# Refining a minibinder against a pentapeptide repeat protein

A cysteine, the only one in the binding site, sat in a short strand near the target's N-terminus, next to a run of loops. The target was a pentapeptide repeat-containing protein from the methanotrophic gill symbiont of Bathymodiolus japonicus, and its partner was an 81-residue minibinder.

Target sequence: MNRKMKHKICLSSTDMSNTIIVNTDLSNAVLIDTDLIYTDLSGTDLSHADLTCANLTGCILHGTNLTGTDLRGAILTRAKYTPEQIESAITDETTIF

Starting binder: NMAAILQRGAVYFQQNSGDELMEVLFPLVIKQLSKSYSEEELSEMVPVAIEVIEEEMEEHEEIDIHVLIRRTIEEYRRRRQ

The predicted pose of the binder on its target:
């Protein structure tokens, strides 16, 4: 019996500012209201993650998978991303760039 | 200092086939604890935090950082008695 447990990670309402979280599988993670100011998320899989109301100010998102990521209410001011990444995510008029 | 505390944990993971998720969760748990504990206390909490994170990852599909923090504090206090 070979069980490779894939974890669902909940980091909501946490101070994750100025951290390095690169090349990590955070798909489907719950990051509601999370402080991610100046965090390096390069290469991280955030597909289908809930980042509603998260503060992504100054984040590095090079190669980050944002497919289906919920960014409504999130702040991406001075974050480093491509238009394609944002197009793949869920945004609305509350998302701040 | 915090960099030294985090580096000791990272060396431990390397020697024990560190999990990619452990490499993310451990620094975050230490960062939260640093708001309430001295560097000396944090140094003593390093092995406790690693054990708690490993146990949660082994036993549970959902990993909540607030549970990791609470369990680490509880176990740290228990060991000091």
């Amino acid at each position: 019996m070979n069980r490779k447990m894939k974890h669902k990670i909940c980091l909501s309402s946490t101070d994750m500012s100025n951290t390095i979280i690169v090349n990590t599988d955070l798909s489907n993670a719950v990051l509601i209201d999370t402080d991610l100011i100046y965090t390096d998320l390069s290469g991280t899989d955030l597909s289908h993650a809930d980042l509603t109301c998260a503060n992504l100010t100054g984040c590095i998102l090079h190669g980050t998978n944002l497919t289906g990521t919920d960014l409504r209410g999130a702040i991406l001011t001075r974050a480093k991303y491509t238009p394609e990444q944002i197009e793949s995510a869920i945004t609305d008029e509350t998302t701040i760039f | 200092n915090m960099a030294a505390i985090l580096q000791r944990g990272a060396v431990y993971f390397q020697q024990n086939s560190g999990d990619e998720l452990m490499e993310v969760l451990f620094p975050l748990v230490i960062k939260q604890l640093s708001k309430s504990y001295s560097e000396e206390e944090l140094s003593e909490m390093v092995p406790v935090a690693i054990e708690v994170i490993e146990e949660e990852m082994e036993e549970h599909e959902e990993i909540d950082i607030h549970v990791l923090i609470r369990r680490t504090i509880e176990e740290y206090r228990r060991r000091r008695q």

All structures and binding changes here were computed, and none was checked by measurement.

Initially, the binder's short strand paired with the target's strand around K8 and C10, while its second helix lay across the loops. Each design was made from, and compared with, the best so far, called the parent sequence.

## The strand pairing and its surroundings

The first design combined M57T and H66Q. Binder M57, in the third helix, had packed against target H7 and hydrogen-bonded to it through the backbone; H66 had bonded to the backbone of target S12. The predicted outcome was a large loss of binding. T57 kept only the backbone bond, and Q66 merely grazed target T14. Either loss could have been responsible, and new packing by binder K31 did not compensate.

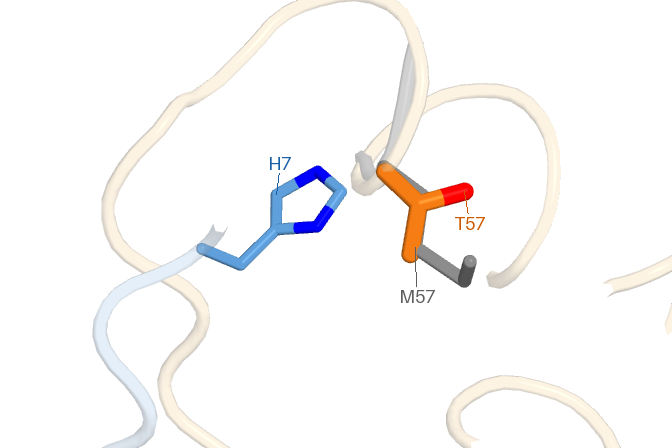
M57T beside target H7, with the old side chain gray, the new one orange and target residues blue. Here and below, any dashes link polar atoms that lie close in one sampled model; only those that persist from model to model count as bonds in the text.

R80N replaced an arginine in the binder's fourth helix that had no lasting target contact. Predicted binding stayed level with the parent sequence. The asparagine made no lasting contact either, which probably explained the indifference.

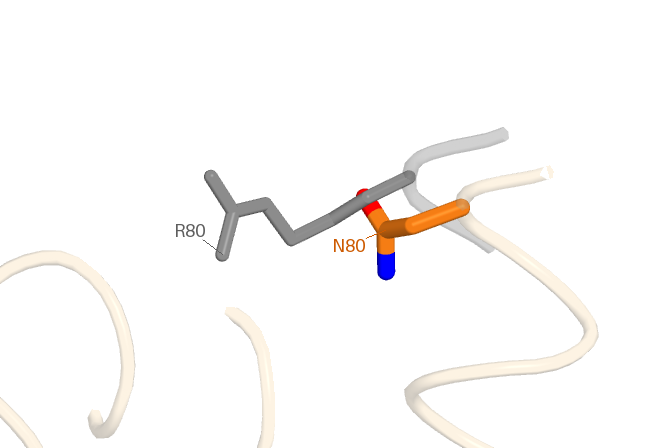
R80N, with no target residue near enough to be drawn.

Next came E20P with D64A. Binder E20, in the second helix, had brushed target N23, T24 and D25, while D64, in the strand, had packed against target C10. This design was expected to fall far short of the parent sequence. P20 lost contact and A64 hardly reached C10. Reduced cover of the cysteine or proline's constraint on the backbone might have been at fault.

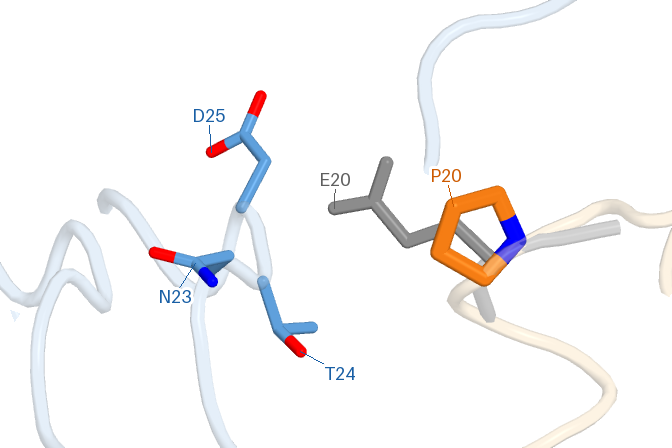
E20P near target N23, T24 and D25.

E62V changed a binder strand residue that had only skimmed target K8. According to the model, affinity was probably unaltered. Valine skimmed K8 and C10, so neither side chain seemed to contribute much.

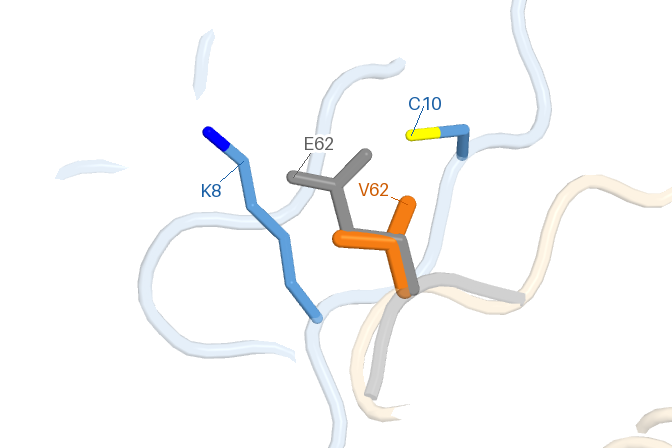
E62V near target K8 and C10.

M57F exchanged the binder methionine lying against target H7 for phenylalanine. The model indicated that this likely enhanced binding, and it entered the parent sequence. F57 retained both the packing and the backbone bond. Elsewhere, binder L25 gained contact with target I9, while binder L21 lost H7. A broad, rigid ring may have fitted against the histidine better than flexible methionine or short threonine, although the contacts alone did not establish this.

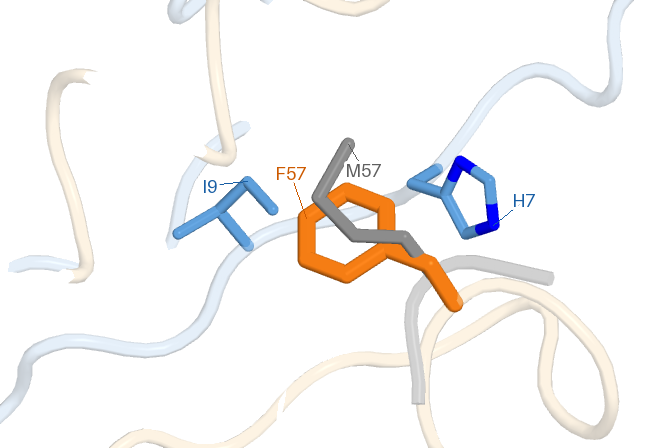
M57F beside target H7 and I9.

D64Y was paired with I65T. Binder D64 had rested on target C10, and I65 had made a backbone bond with C10 while packing against target L11 and T14. Binding was predicted to be severely compromised. Y64 still touched C10, and T65 kept the backbone bond and L11 contact while trading packing on T14 for a hydrogen bond. However, binder Q32 lost target T14 and D15, and binder I63 lost target I9. A bulkier residue at 64 or a more polar one at 65 may have unsettled the neighbouring contacts.

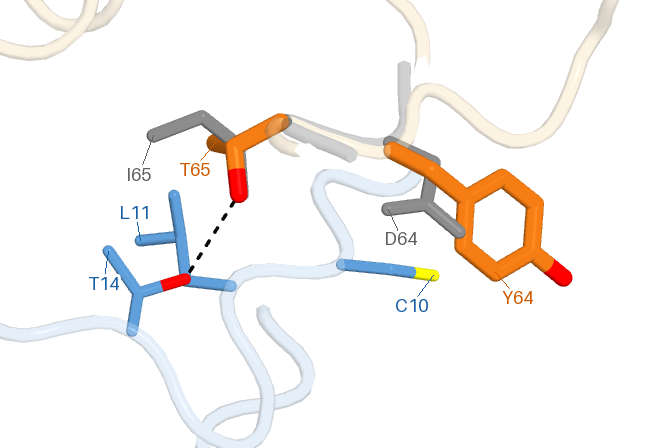
I65T and D64Y with target C10, L11 and T14.

D19L and E61Q altered two binder loops. D19 had lightly touched target M5 and H7; E61 had packed on target M5 and paired its backbone with K8. The predicted result was no real change in binding. L19 made no steady contact, while Q61 kept the pairing and swapped M5 for a bond to the backbone of target K6. Small gains and losses elsewhere apparently balanced out.

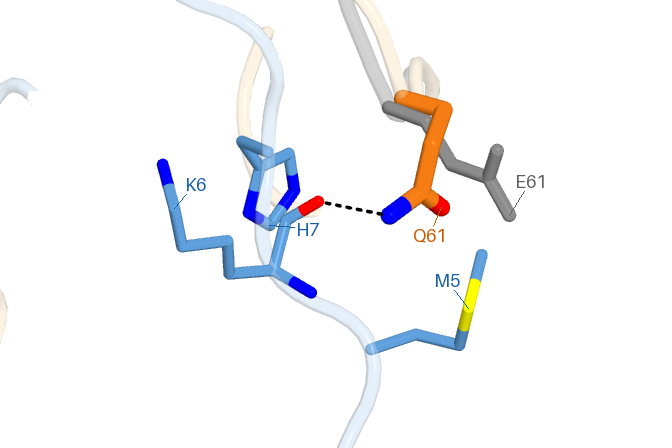
E61Q near target M5, K6 and H7.

## The second helix across the target's loops

K31N replaced a binder lysine that had packed against target D15 and bonded to the backbone of S17. Predicted binding dropped far below that of the parent sequence. N31 only grazed target I20, and binder E20, K35 and I65 each lost a packing contact. Asparagine probably lacked the reach to hold this loop, as well as the positive charge that suited its aspartate.

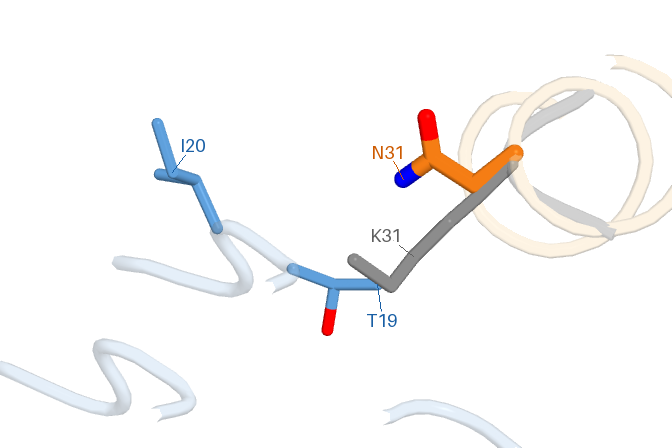
K31N near target T19 and I20, with the old binder laid onto the new pose.

K35L came with E61R. Binder K35 had packed against target D15 and formed a salt bridge with it, while E61 had touched target M5 and K8. The design was expected to fall short of the parent sequence. R61 preserved both of its position's contacts, but L35 had no steady partner. The missing salt bridge was the likelier cause, though the replacements were not separated.

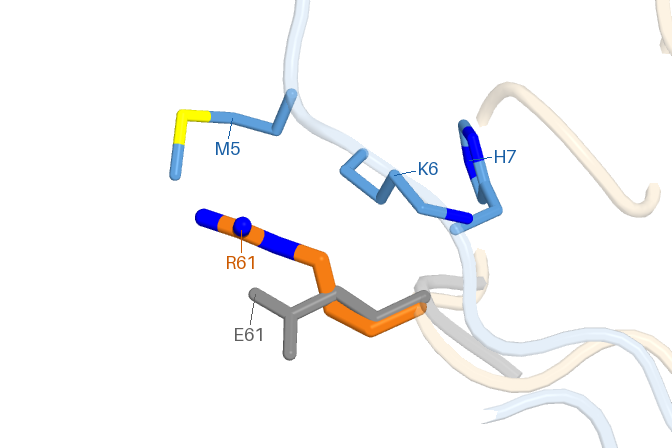
E61R near target M5, K6 and H7.

Another design joined L25E to D64A, at binder positions that had packed on target I9 and C10, respectively. In the model, affinity probably fell sharply. No reliable bound arrangement emerged, so new contacts could not be assigned. A charge beside the nonpolar I9 could have been costly, but D64A had also featured in an earlier large predicted loss.

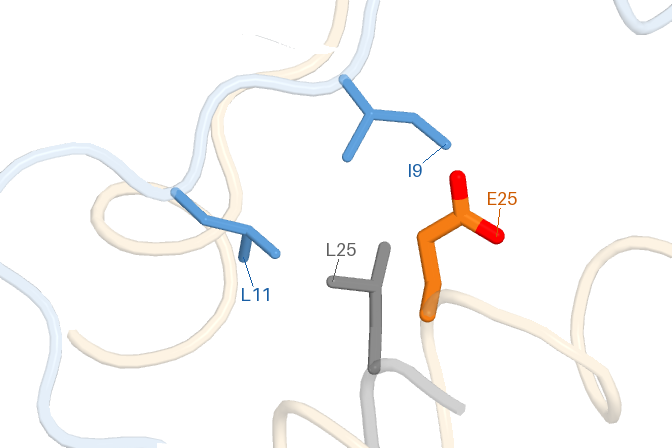
L25E near target I9 and L11.

L28A shortened a binder leucine that had rested on target L11 and M16. The prediction was that this likely diminished binding. Alanine kept M16 but no longer reached L11. The hydrophobic patch was probably left underfilled, and extra polar bonds from binder K31 to target D15 and S17 did not make up for it.

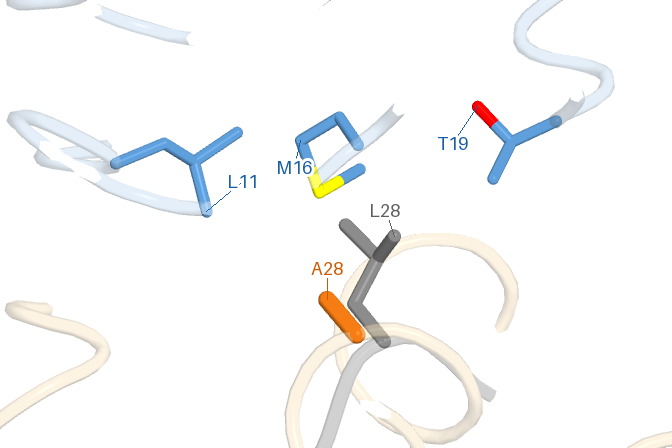
L28A with target L11, M16 and T19.

E20R and P27M were made together. Binder E20 had by then packed on target T24 and bonded to the backbone of D25, whereas P27 had no steady contact. Binding was predicted to improve, and both replacements joined F57 in the parent sequence. R20 packed on and hydrogen-bonded to target T24 and also bonded to the backbone of V22. M27 reached target T19, and binder K31 gained a salt bridge to D15, although binder L25 and Q32 lost some packing. The new contacts, or a more regular helix without proline, could have explained the gain.

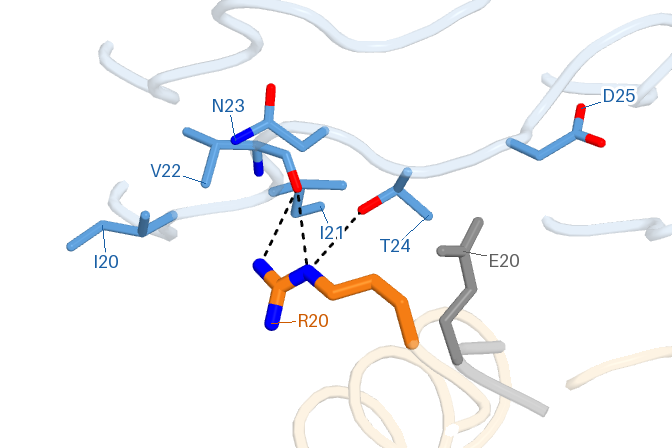
E20R alongside target I20 through D25.

## The binder's strand and second helix

E62Q and I63E changed adjacent residues in the binder's strand. E62 had scarcely met target K8, while I63 had packed on target H7 and I9 and paired its backbone with K8 and C10. The computed outcome was a loss of binding. Yet Q62 packed on K8, and E63 kept its position's contacts and added a hydrogen bond to H7. The contacts did not explain the decline; partly burying a charge against I9 was one possibility.

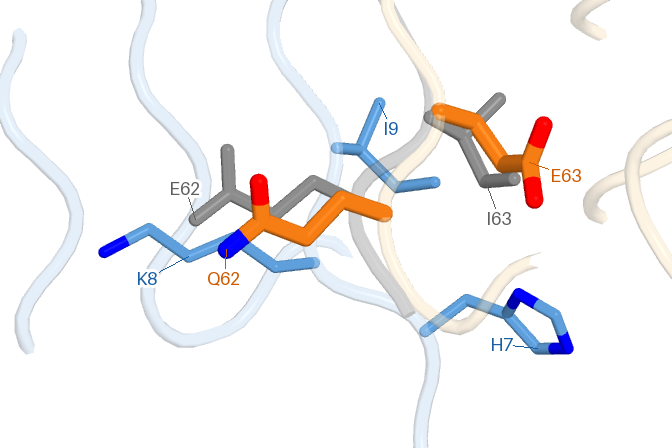
I63E and E62Q with target H7, K8 and I9.

R20G removed the binder side chain that had engaged target V22 and T24. Predicted binding was flat relative to the parent sequence, so R20 stayed. Glycine made no steady contact, suggesting that arginine's bonds were worth little. The earlier gain might instead have come from P27M or from removing a glutamate near target D25.

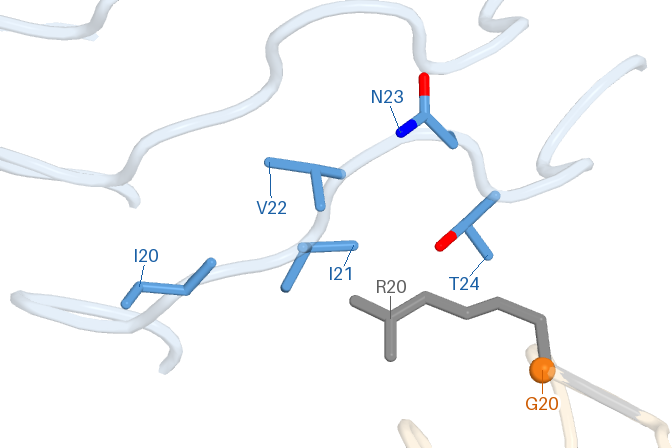
R20G alongside target I20 through T24.

L28F enlarged the binder leucine that had covered target L11 and M16. This design was expected to fall well behind the parent sequence, by a wide margin. Phenylalanine retained both contacts and added target I21, but binder K31 lost its salt bridge to D15. Together with L28A, this suggested a space sized for leucine, which alanine underfilled and a ring crowded.

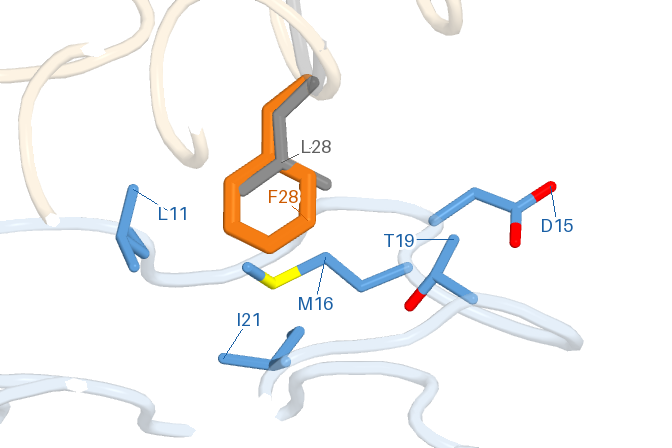
L28F among target L11, D15, M16, T19 and I21.

R20Q placed a neutral side chain where the binder's arginine had bonded to target V22 and T24. The model suggested that affinity probably did not change. Glutamine packed on T24 without either hydrogen bond, agreeing with glycine that those bonds were dispensable.

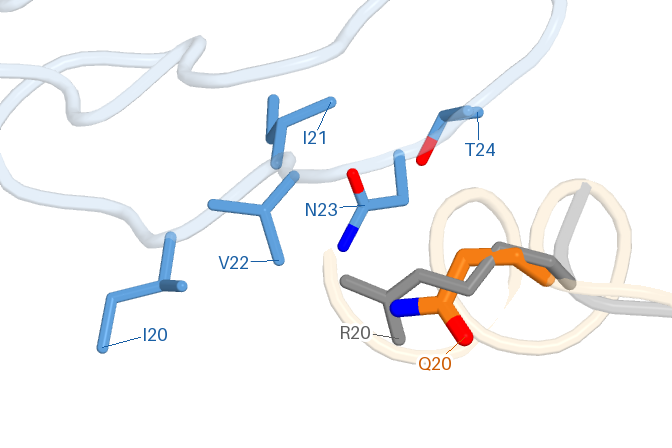
R20Q alongside target I20 through T24.

L21R was combined with I63W. Both original binder residues had packed on target I9, and I63 had also touched H7 and paired with K8 and C10. By the model's account, the pair likely weakened binding. R21 kept I9 and reached target D25, and W63 retained its position's contacts. Binder M27 and E62 gained packing, but F57 lost its packing on target H7 and E61 lost M5. The larger side chains may have displaced their neighbours.

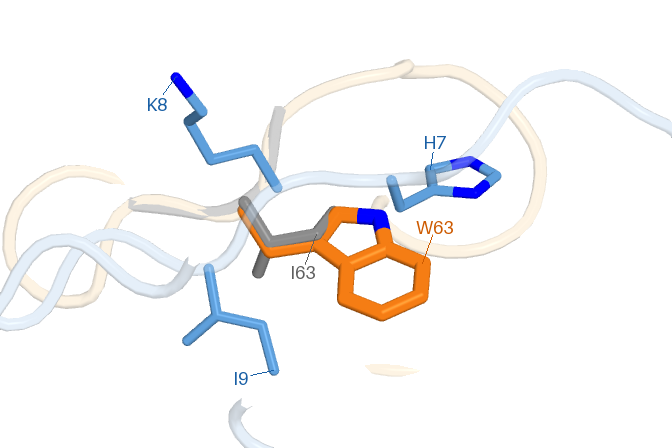
I63W beside target H7, K8 and I9.

## The whole interface

The best design carried E20R, P27M and M57F. It was predicted to bind far better than the starting binder, with a confidently modelled interface.

Final binder: NMAAILQRGAVYFQQNSGDRLMEVLFMLVIKQLSKSYSEEELSEMVPVAIEVIEEEFEEHEEIDIHVLIRRTIEEYRRRRQ

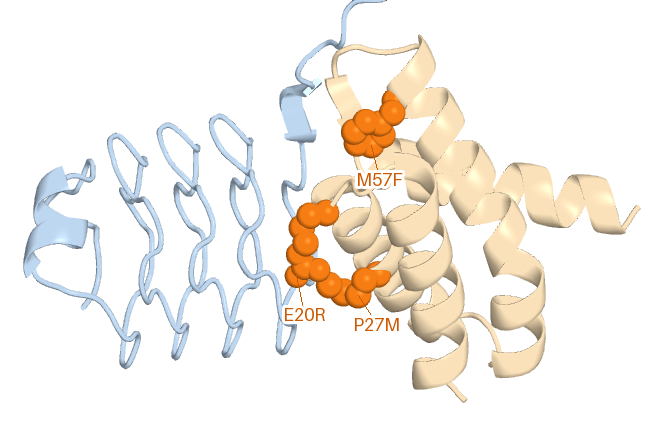
The final complex, with the target pale blue, the binder pale orange and side chains that differ from the start as orange spheres.

Along the target's strand, the predictions favored backbone pairing from binder positions 61, 63 and 65, with phenylalanine at 57 against target H7. They also supported keeping binder L21, L25, I63, D64 and I65, although these were changed only in pairs. Designs that put a charge at binder 21, 25 or 63, beside target I9, all had weaker predicted binding.

Across the loops, the predictions favored leucine at binder 28 on target L11 and M16, avoiding both smaller and bulkier replacements. Target D15 appeared to want long, positive side chains, clearly at binder 31 and probably at 35. Methionine at binder 27, against target T19, was plausibly helpful, while binder positions 20, 62 and 80 tolerated substitution. Overall, the predictions favored a close nonpolar fit and lysines at D15 over simply adding contacts.